# Changing a nanobody against a phage-related protein from Clostridium kluyveri

The starting nanobody covered a largely helical surface of the target, a phage-related protein from Clostridium kluyveri. One side offered an aspartate, two lysines and a loop phenylalanine, while the other mixed leucines and a glycine with further charged groups.

Target sequence: MSENTDMKQLGVEVELDRKRRLVFDLNALCDIEEKYESVDNAIKAVGKFGKGGMKDLRYMLWKGLSNEDEKLTEEDAGRLMDTPMLGVLTDKLLLALGISLPPKNESKNEETKGTDAAKK

Starting nanobody: EVQLQESGGGLVQAGGSLRLSCAASGSIFNVLLEGWYRQAPGKQREVVAVIDSDGSTNYVDSVKGRFTISRDNAKNTVYLQMNSLKPEDTAVYYCNVIYRSGSVRREWGKGTLVTVSS

The two are predicted to dock like this:
Amino acid sequence: MSENTDMKQLGVEVELDRKRRLVFDLNALCDIEEKYESVDNAIKAVGKFGKGGMKDLRYMLWKGLSNEDEKLTEEDAGRLMDTPMLGVLTDKLLLALGISLPPKNESKNEETKGTDAAKK
Amino acid sequence: EVQLQESGGGLVQAGGSLRLSCAASGSIFNVLLEGWYRQAPGKQREVVAVIDSDGSTNYVDSVKGRFTISRDNAKNTVYLQMNSLKPEDTAVYYCNVIYRSGSVRREWGKGTLVTVSS
């Protein structure tokens, strides 16, 4: 009972062909870093449009779904994408990445300690 | 917490120009991407132009050569210069920012209407 609750906090739910869960585990993050050199670069690529932007969105969706569905291919993930959902999908991917990523504020916020909780 | 407010929309004749502004209230750190999107009646919201933290820009093909995105970091403001406007550019225009503040966040402005009459 309690084990299921702890596991259910992992990831972000997304409605595709069915309810699926987006989780960027360590393997996904390693793959993303290999392809984009950093997760921040992947975020920039997903946010940009054009042919590269759509392919990047498909790749990131694939990596986020693979924790729950290891046999899913990138082309399968592309078939789950629906054009009206692209904005919502992008938001869900960004949220899922945020859960998985450590805070990145050492380079800009270190002049004022405790800024992570403070509204600015 | 960041709030975005667009301005500069309005009614303009085809061939005319408008400059949209997007001012951010609050402090933004670790900005990754900023952009302009638009939504015409009965259509999906689509990206128009984006600018990343390195200053790299990208535009949808239909606006290339006519629209220019830019950023004034001192004013914390992003602009969209729209020249040679066409009736098909009629839409509500939204600005957007993606940044990291602990987590990754995406914020939208409330939108500004641009109407291009023939």

Nothing here was measured: the structures were modelled, and each change was judged by a computed rating of the interface. Numbering is sequential along each chain and follows no antibody scheme. Each candidate altered the template, the best nanobody up to that point.

## Candidate 1

In CDR3, p.Arg100Gln replaced an arginine that paired with target Asp40 and lay against Leu101 and Lys104, while p.Ser103Asn replaced a serine resting on target Gly98. The candidate was a poorer predicted binder and could not be placed reliably. Losing the salt bridge may have contributed.

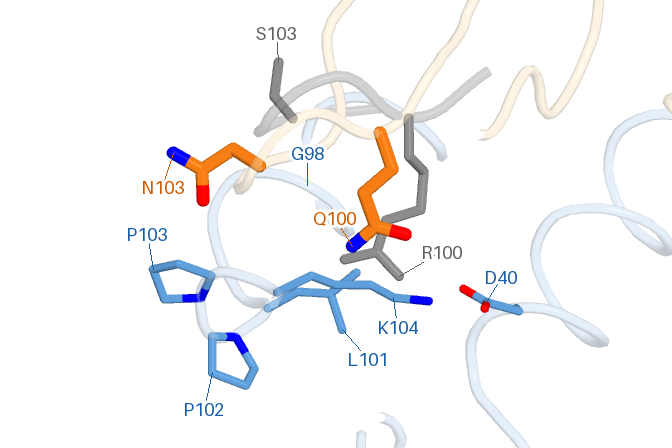
Changes p.Arg100Gln and p.Ser103Asn near target Asp40, Gly98 and Lys104, with old side chains gray, new ones orange and target residues blue. Dashes in these pictures mark polar contacts in a single prediction; the discussion ignores those that don't recur across predictions.

## Candidate 2

Here p.Phe29Asp altered a CDR1 residue that grazed target Lys108, and p.Ser53Trp removed a CDR2 hydroxyl hydrogen-bonded to target Lys44. Predicted binding was weaker, with no dependable pose. Tryptophan may have been too bulky for the serine's polar niche.

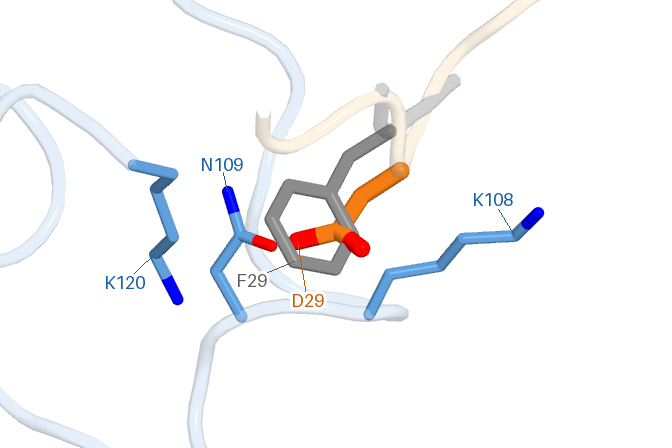
Change p.Phe29Asp, overlaid on the template pose, near target Lys108 and Asn109.

## Candidate 3

This candidate combined p.Phe29Asp, at the interface edge, with p.Val104Leu, whose CDR3 valine lay on target Leu94 and Gly98. It scored far above the starting design and became the template.

In a shifted pose, Leu104 reached target Ile43 and Ile99, binder Leu33 met target Ile43 and Lys44, and binder Thr57 formed a backbone hydrogen bond to target Lys51. Asp29 made no steady contact. The longer hydrophobic side chain at 104 was the likelier cause, although it was not tested alone.

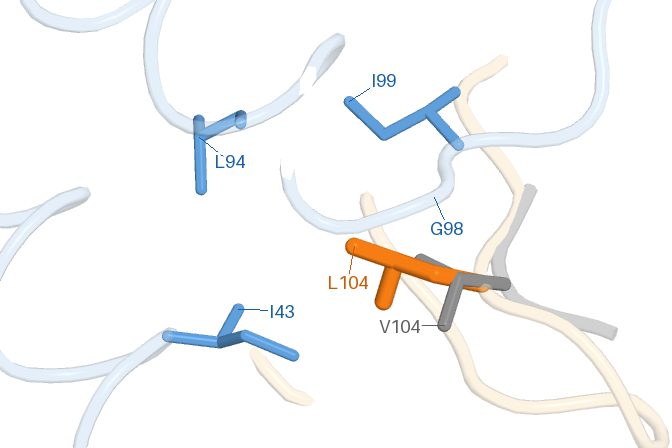
Change p.Val104Leu in the new pose, with target Ile43, Leu94, Gly98 and Ile99.

## Candidate 4

The CDR1 leucine replaced by p.Leu32His sat against target Asp40 and Ile43, and the CDR2 threonine replaced by p.Thr57Ser supplied the backbone bond to target Lys51. Predicted binding was much weaker, and the placement uncertain. Serine keeps the same backbone, so I would suspect the polar histidine beside the target's isoleucine.

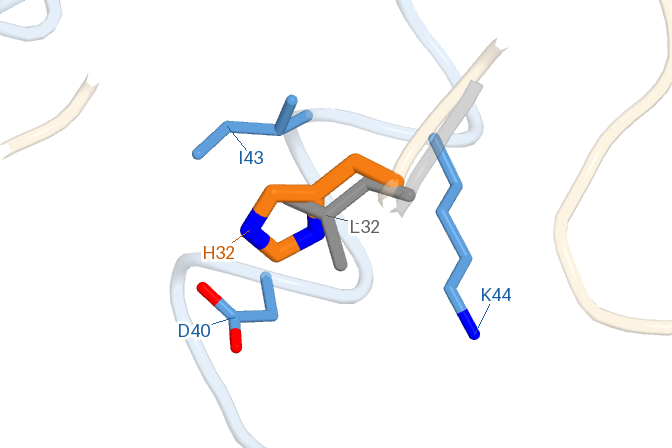
Change p.Leu32His, overlaid on the template pose, beside target Asp40, Ile43 and Lys44.

## Candidate 5

Next, p.Leu32Ile altered the contact with target Asp40 and Ile43, and p.Arg106Tyr replaced a CDR3 arginine that paired with target Asp91 and touched Ile99. The result scored below the template.

Ile32 added target Lys44 to its partners, but binder Leu33 lost that contact as the pose moved. Tyr106 hydrogen-bonded to target Asp91, which in this arrangement may not have compensated for the salt bridge.

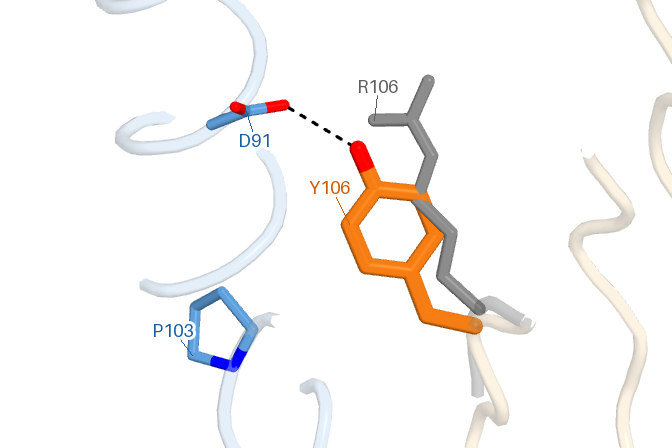
Change p.Arg106Tyr in the new pose, with target Asp91 and Pro103.

## Candidate 6

With p.Val50Gly, a CDR2 side chain lying on target Lys48 and Phe49 was removed, while p.Arg106Tyr again replaced the partner of target Asp91. This was a far poorer predicted binder. No reliable pose emerged, so there were no new contacts to explain the drop.

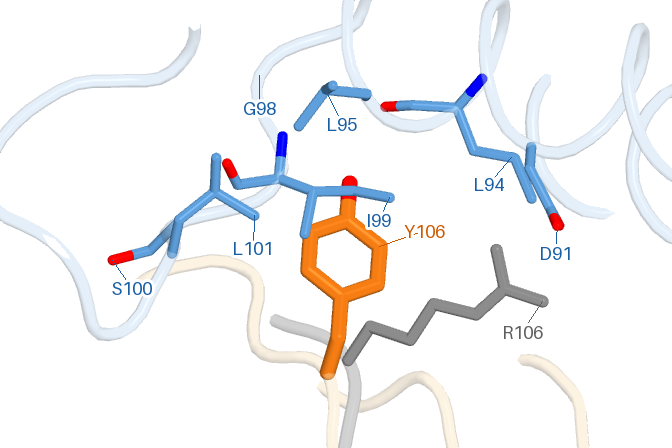
Change p.Arg106Tyr, overlaid on the template pose, near target Asp91, Leu94 and Gly98.

## Candidate 7

Two leucines were exchanged: p.Leu33Arg in CDR1, against target Ile43, Lys44 and Gly47, and p.Leu104Tyr, against target Ile43 and Ile99. Predicted binding was essentially unchanged, and the template stayed.

The pose, however, was different. Arg33 bonded to the backbone of target Leu10 and Gly11 and touched Leu95, while Tyr104 bonded to and rested on target Gly98. The tie therefore said little about either residue in the previous arrangement.

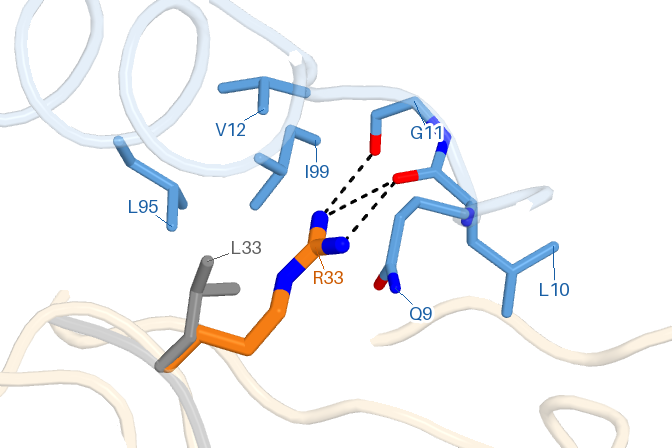
Change p.Leu33Arg in the new pose, with target Leu10, Gly11 and Leu95.

## Candidate 8

Changes p.Tyr59Phe in CDR2 and p.Arg105Gln in CDR3 affected residues that only brushed target Phe49 and Ile99, respectively. The candidate scored about level with the template and was not kept. Phe59 remained marginal and Gln105 had no steady partner, so probably little was at stake.

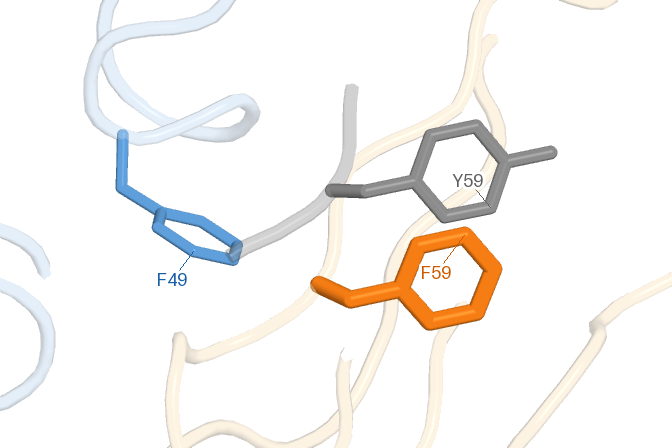
Change p.Tyr59Phe beside target Phe49.

## Candidate 9

In CDR2, p.Ser56Arg replaced a serine just within reach of target Lys48 and Lys51; in CDR3, p.Ser103Ile replaced one with no steady contact. The pair was expected to hurt badly, and the model found no trustworthy placement. An arginine beside two lysines could plausibly have been repelled.

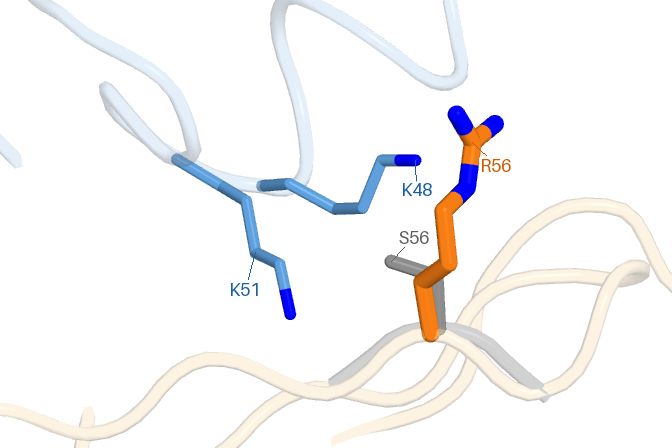
Change p.Ser56Arg, overlaid on the template pose, near target Lys48 and Lys51.

## Candidate 10

Both p.Asp52Trp and p.Thr57Trp fell in CDR2, where the aspartate paired with target Lys48 and the threonine backbone bonded to target Lys51. The candidate scored far below the template, without a settled pose. Crowding by two indole rings and the loss of a complementary charge were both possible causes.

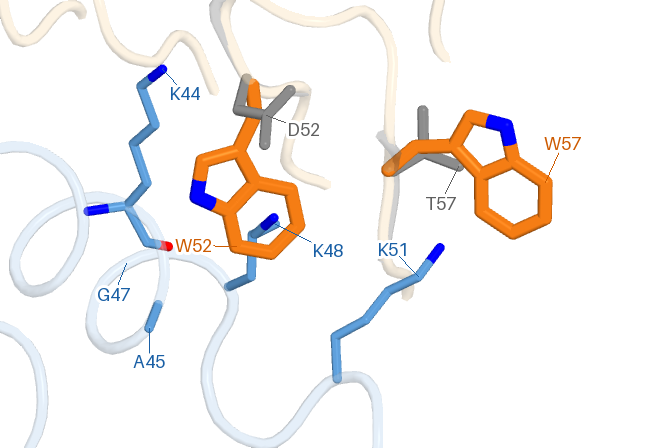
Changes p.Asp52Trp and p.Thr57Trp, overlaid on the template pose, near target Lys44, Lys48 and Lys51.

## Candidate 11

This time p.Leu32Phe enlarged the residue on target Asp40 and Ile43, and p.Arg106Asn shortened the one reaching target Asp91 and Ile99. Predicted binding was much weaker.

Phe32 kept the same partners, but Asn106 only skimmed target Asp91 and Leu94. In the shifted pose, binder Leu33 left target Ile43 and Lys44, and binder Val50 left target Phe49. Asparagine was probably too short, though the phenyl ring may also have displaced its neighbour.

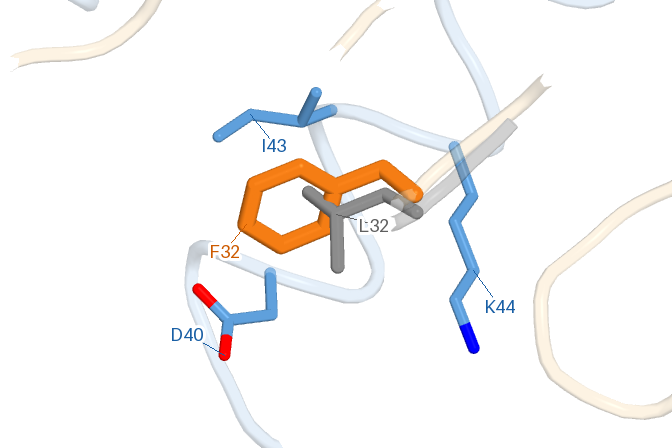
Change p.Leu32Phe in the new pose, with target Asp40, Ile43 and Lys44.

## Candidate 12

Change p.Val50Ile added bulk against target Lys48 and Phe49, while p.Asp54Gln neutralised the CDR2 partner of target Lys44. The candidate was a much poorer predicted binder, with an unresolved pose. The missing charge pair or crowding at 50 could have been responsible.

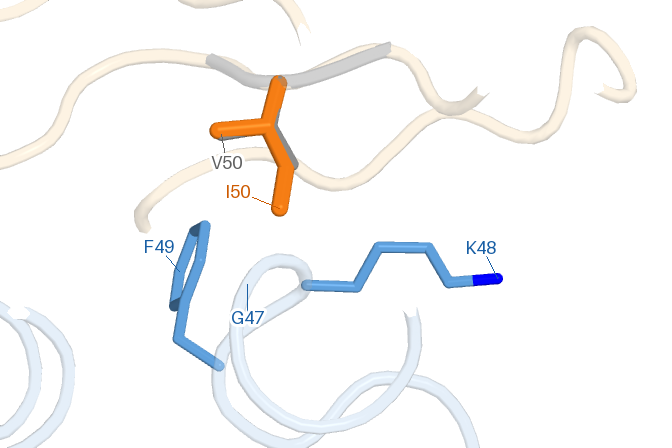
Change p.Val50Ile, overlaid on the template pose, beside target Gly47, Lys48 and Phe49.

## Candidate 13

Here p.Leu32Val trimmed the side chain on target Asp40 and Ile43, and p.Ser53Trp replaced the serine bonded to target Lys44. Together they were expected to hurt considerably, and no convincing pose formed. A second setback involving Trp53 suggested a poor fit there, although valine's shorter reach could have contributed.

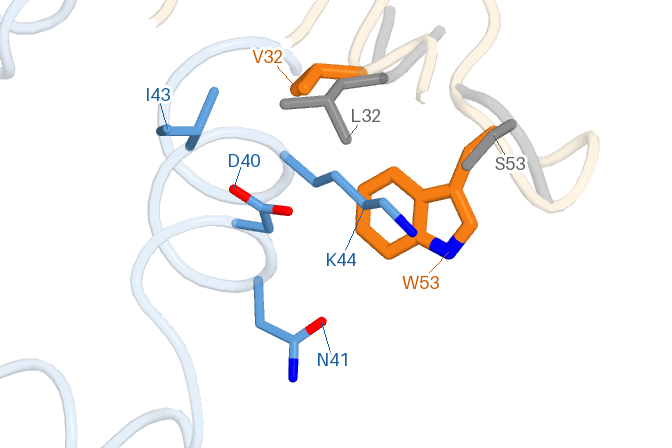
Changes p.Leu32Val and p.Ser53Trp, overlaid on the template pose, near target Asp40, Ile43 and Lys44.

## Candidate 14

In CDR3, p.Leu104Val restored the original residue where leucine touched target Ile43 and Ile99, and p.Arg106Gln replaced the partner of target Asp91. This candidate scored far below the template.

Val104 retained only target Ile43, and Gln106 scarcely reached target Leu101. As the pose shifted, the contacts that binder Leu33 and Thr57 had gained in candidate 3 disappeared. Both shorter side chains probably anchored the loop less well.

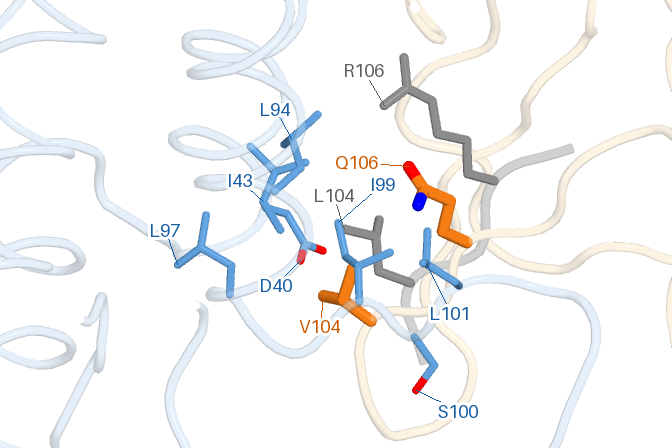
Changes p.Leu104Val and p.Arg106Gln, with target Ile43, Ile99 and Leu101.

## Candidate 15

Change p.Ser56Asp put an acid where serine had grazed target Lys48 and Lys51, and p.Arg106Tyr replaced the arginine on target Asp91 and Ile99. Predicted binding was much stronger, and this became the template.

Asp56 formed a salt bridge with target Lys48. Tyr106 lay on target Leu94, Gly98 and Ala117 and hydrogen-bonded to the backbone of the first two. The pose shifted, bringing binder framework residues Tyr37, Gln44 and Glu46 onto target Asp91, Val88 and Gly87, respectively, at the cost of some packing on target Lys44 and Lys48. Since Tyr106 had appeared in two poorer candidates, its value seemed to depend on the accompanying change and pose.

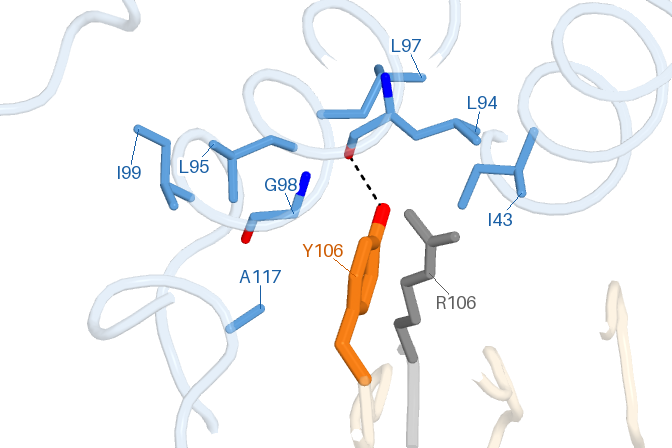
Change p.Arg106Tyr, with target Leu94, Gly98 and Ala117.

## Candidate 16

Change p.Leu33Val shortened a residue now on target Gly47 and Leu94, while p.Tyr106Val removed the ring on target Leu94 and Gly98. The result was a far poorer predicted binder.

Val33 touched target Lys44 and Gly47, and Val106 hardly reached target Leu94. The pose shifted, regaining CDR2 contacts with the lysines but losing framework contacts with target Gly87 and Val88. Weakening both holds on target Leu94 was a likely cause.

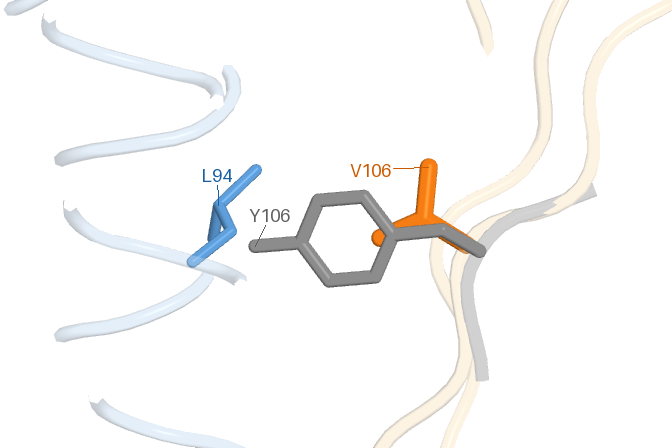
Change p.Tyr106Val in the new pose, beside target Leu94.

## Candidate 17

This candidate joined p.Leu32Ile, against target Asp40 and Ile43, with p.Val50Gly, whose valine now touched only target Phe49. It scored above the template and replaced it.

Gly50 kept only a glancing contact, but target Lys44 gained packing from binder Ile32 and Asp52 and a salt bridge from binder Asp54. Closer engagement of that lysine probably helped. Both changes had featured in poorer candidates, so context evidently mattered, and neither could be credited alone.

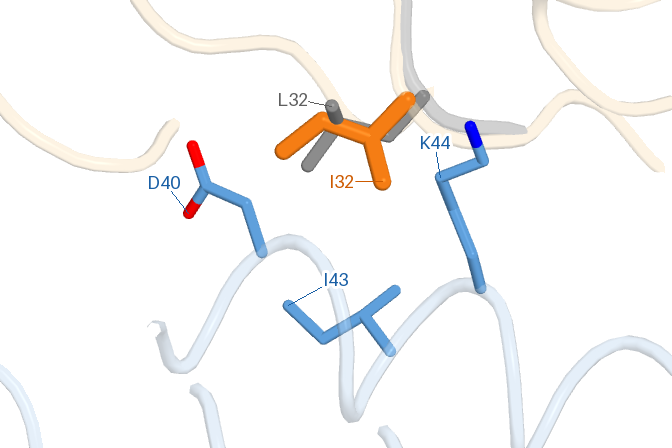
Change p.Leu32Ile, with target Asp40, Ile43 and Lys44.

## Candidate 18

In CDR2, p.Asp54Asn neutralised the partner of target Lys44, and p.Asn58Arg replaced an asparagine that bonded to the target Gly47 backbone and lay on Lys48 and Phe49. Predicted binding was much weaker, with no credible pose. Both changes made the loop more positive, probably a poor match for the lysines opposite.

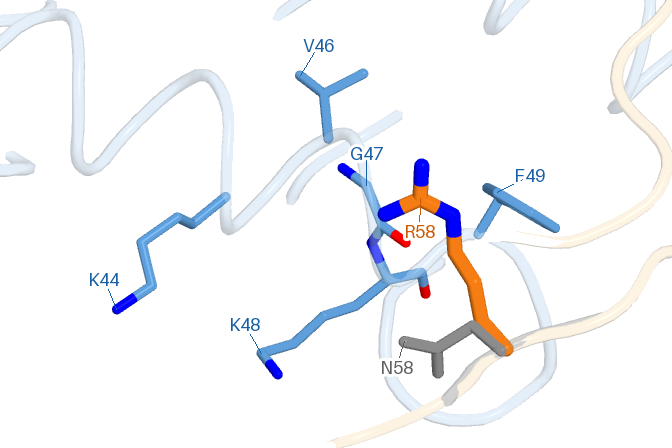
Change p.Asn58Arg, overlaid on the template pose, near target Gly47, Lys48 and Phe49.

## The resulting design and the target's preferences

Candidate 17 was the best overall, a far better predicted binder than the start, with a confidently modelled interface. It carried p.Phe29Asp, p.Leu32Ile, p.Val50Gly, p.Ser56Asp, p.Val104Leu and p.Arg106Tyr.

Final nanobody: EVQLQESGGGLVQAGGSLRLSCAASGSIDNVILEGWYRQAPGKQREVVAGIDSDGDTNYVDSVKGRFTISRDNAKNTVYLQMNSLKPEDTAVYYCNVIYRSGSLRYEWGKGTLVTVSS

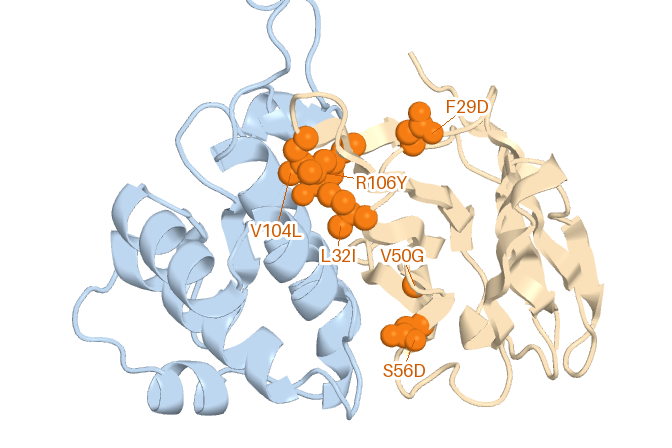
The final complex, with the target pale blue, the binder pale orange and side chains differing from the start as orange spheres.

The predictions favored an acidic CDR2, with Asp52, Asp54 and Asp56 facing target Lys44 and Lys48, and small polar Ser53 and Asn58 supplying hydrogen bonds. Around target Ile43 and Leu94, they favored aliphatic side chains with enough reach: binder Ile32, Leu33, Ile98 and Leu104. Binder Arg100 paired with target Asp40. In the final pose, binder Tyr106 covered target Leu94 and Gly98, while framework Arg45 paired with target Asp91 and Val47 met target Phe49, Gly87 and Thr90.

Because changes came in pairs, individual preferences remained inferences. The predictions argued against adding arginine or tryptophan to CDR2, neutralising its aspartates, or shortening the side chains at binder positions 33, 104 and 106.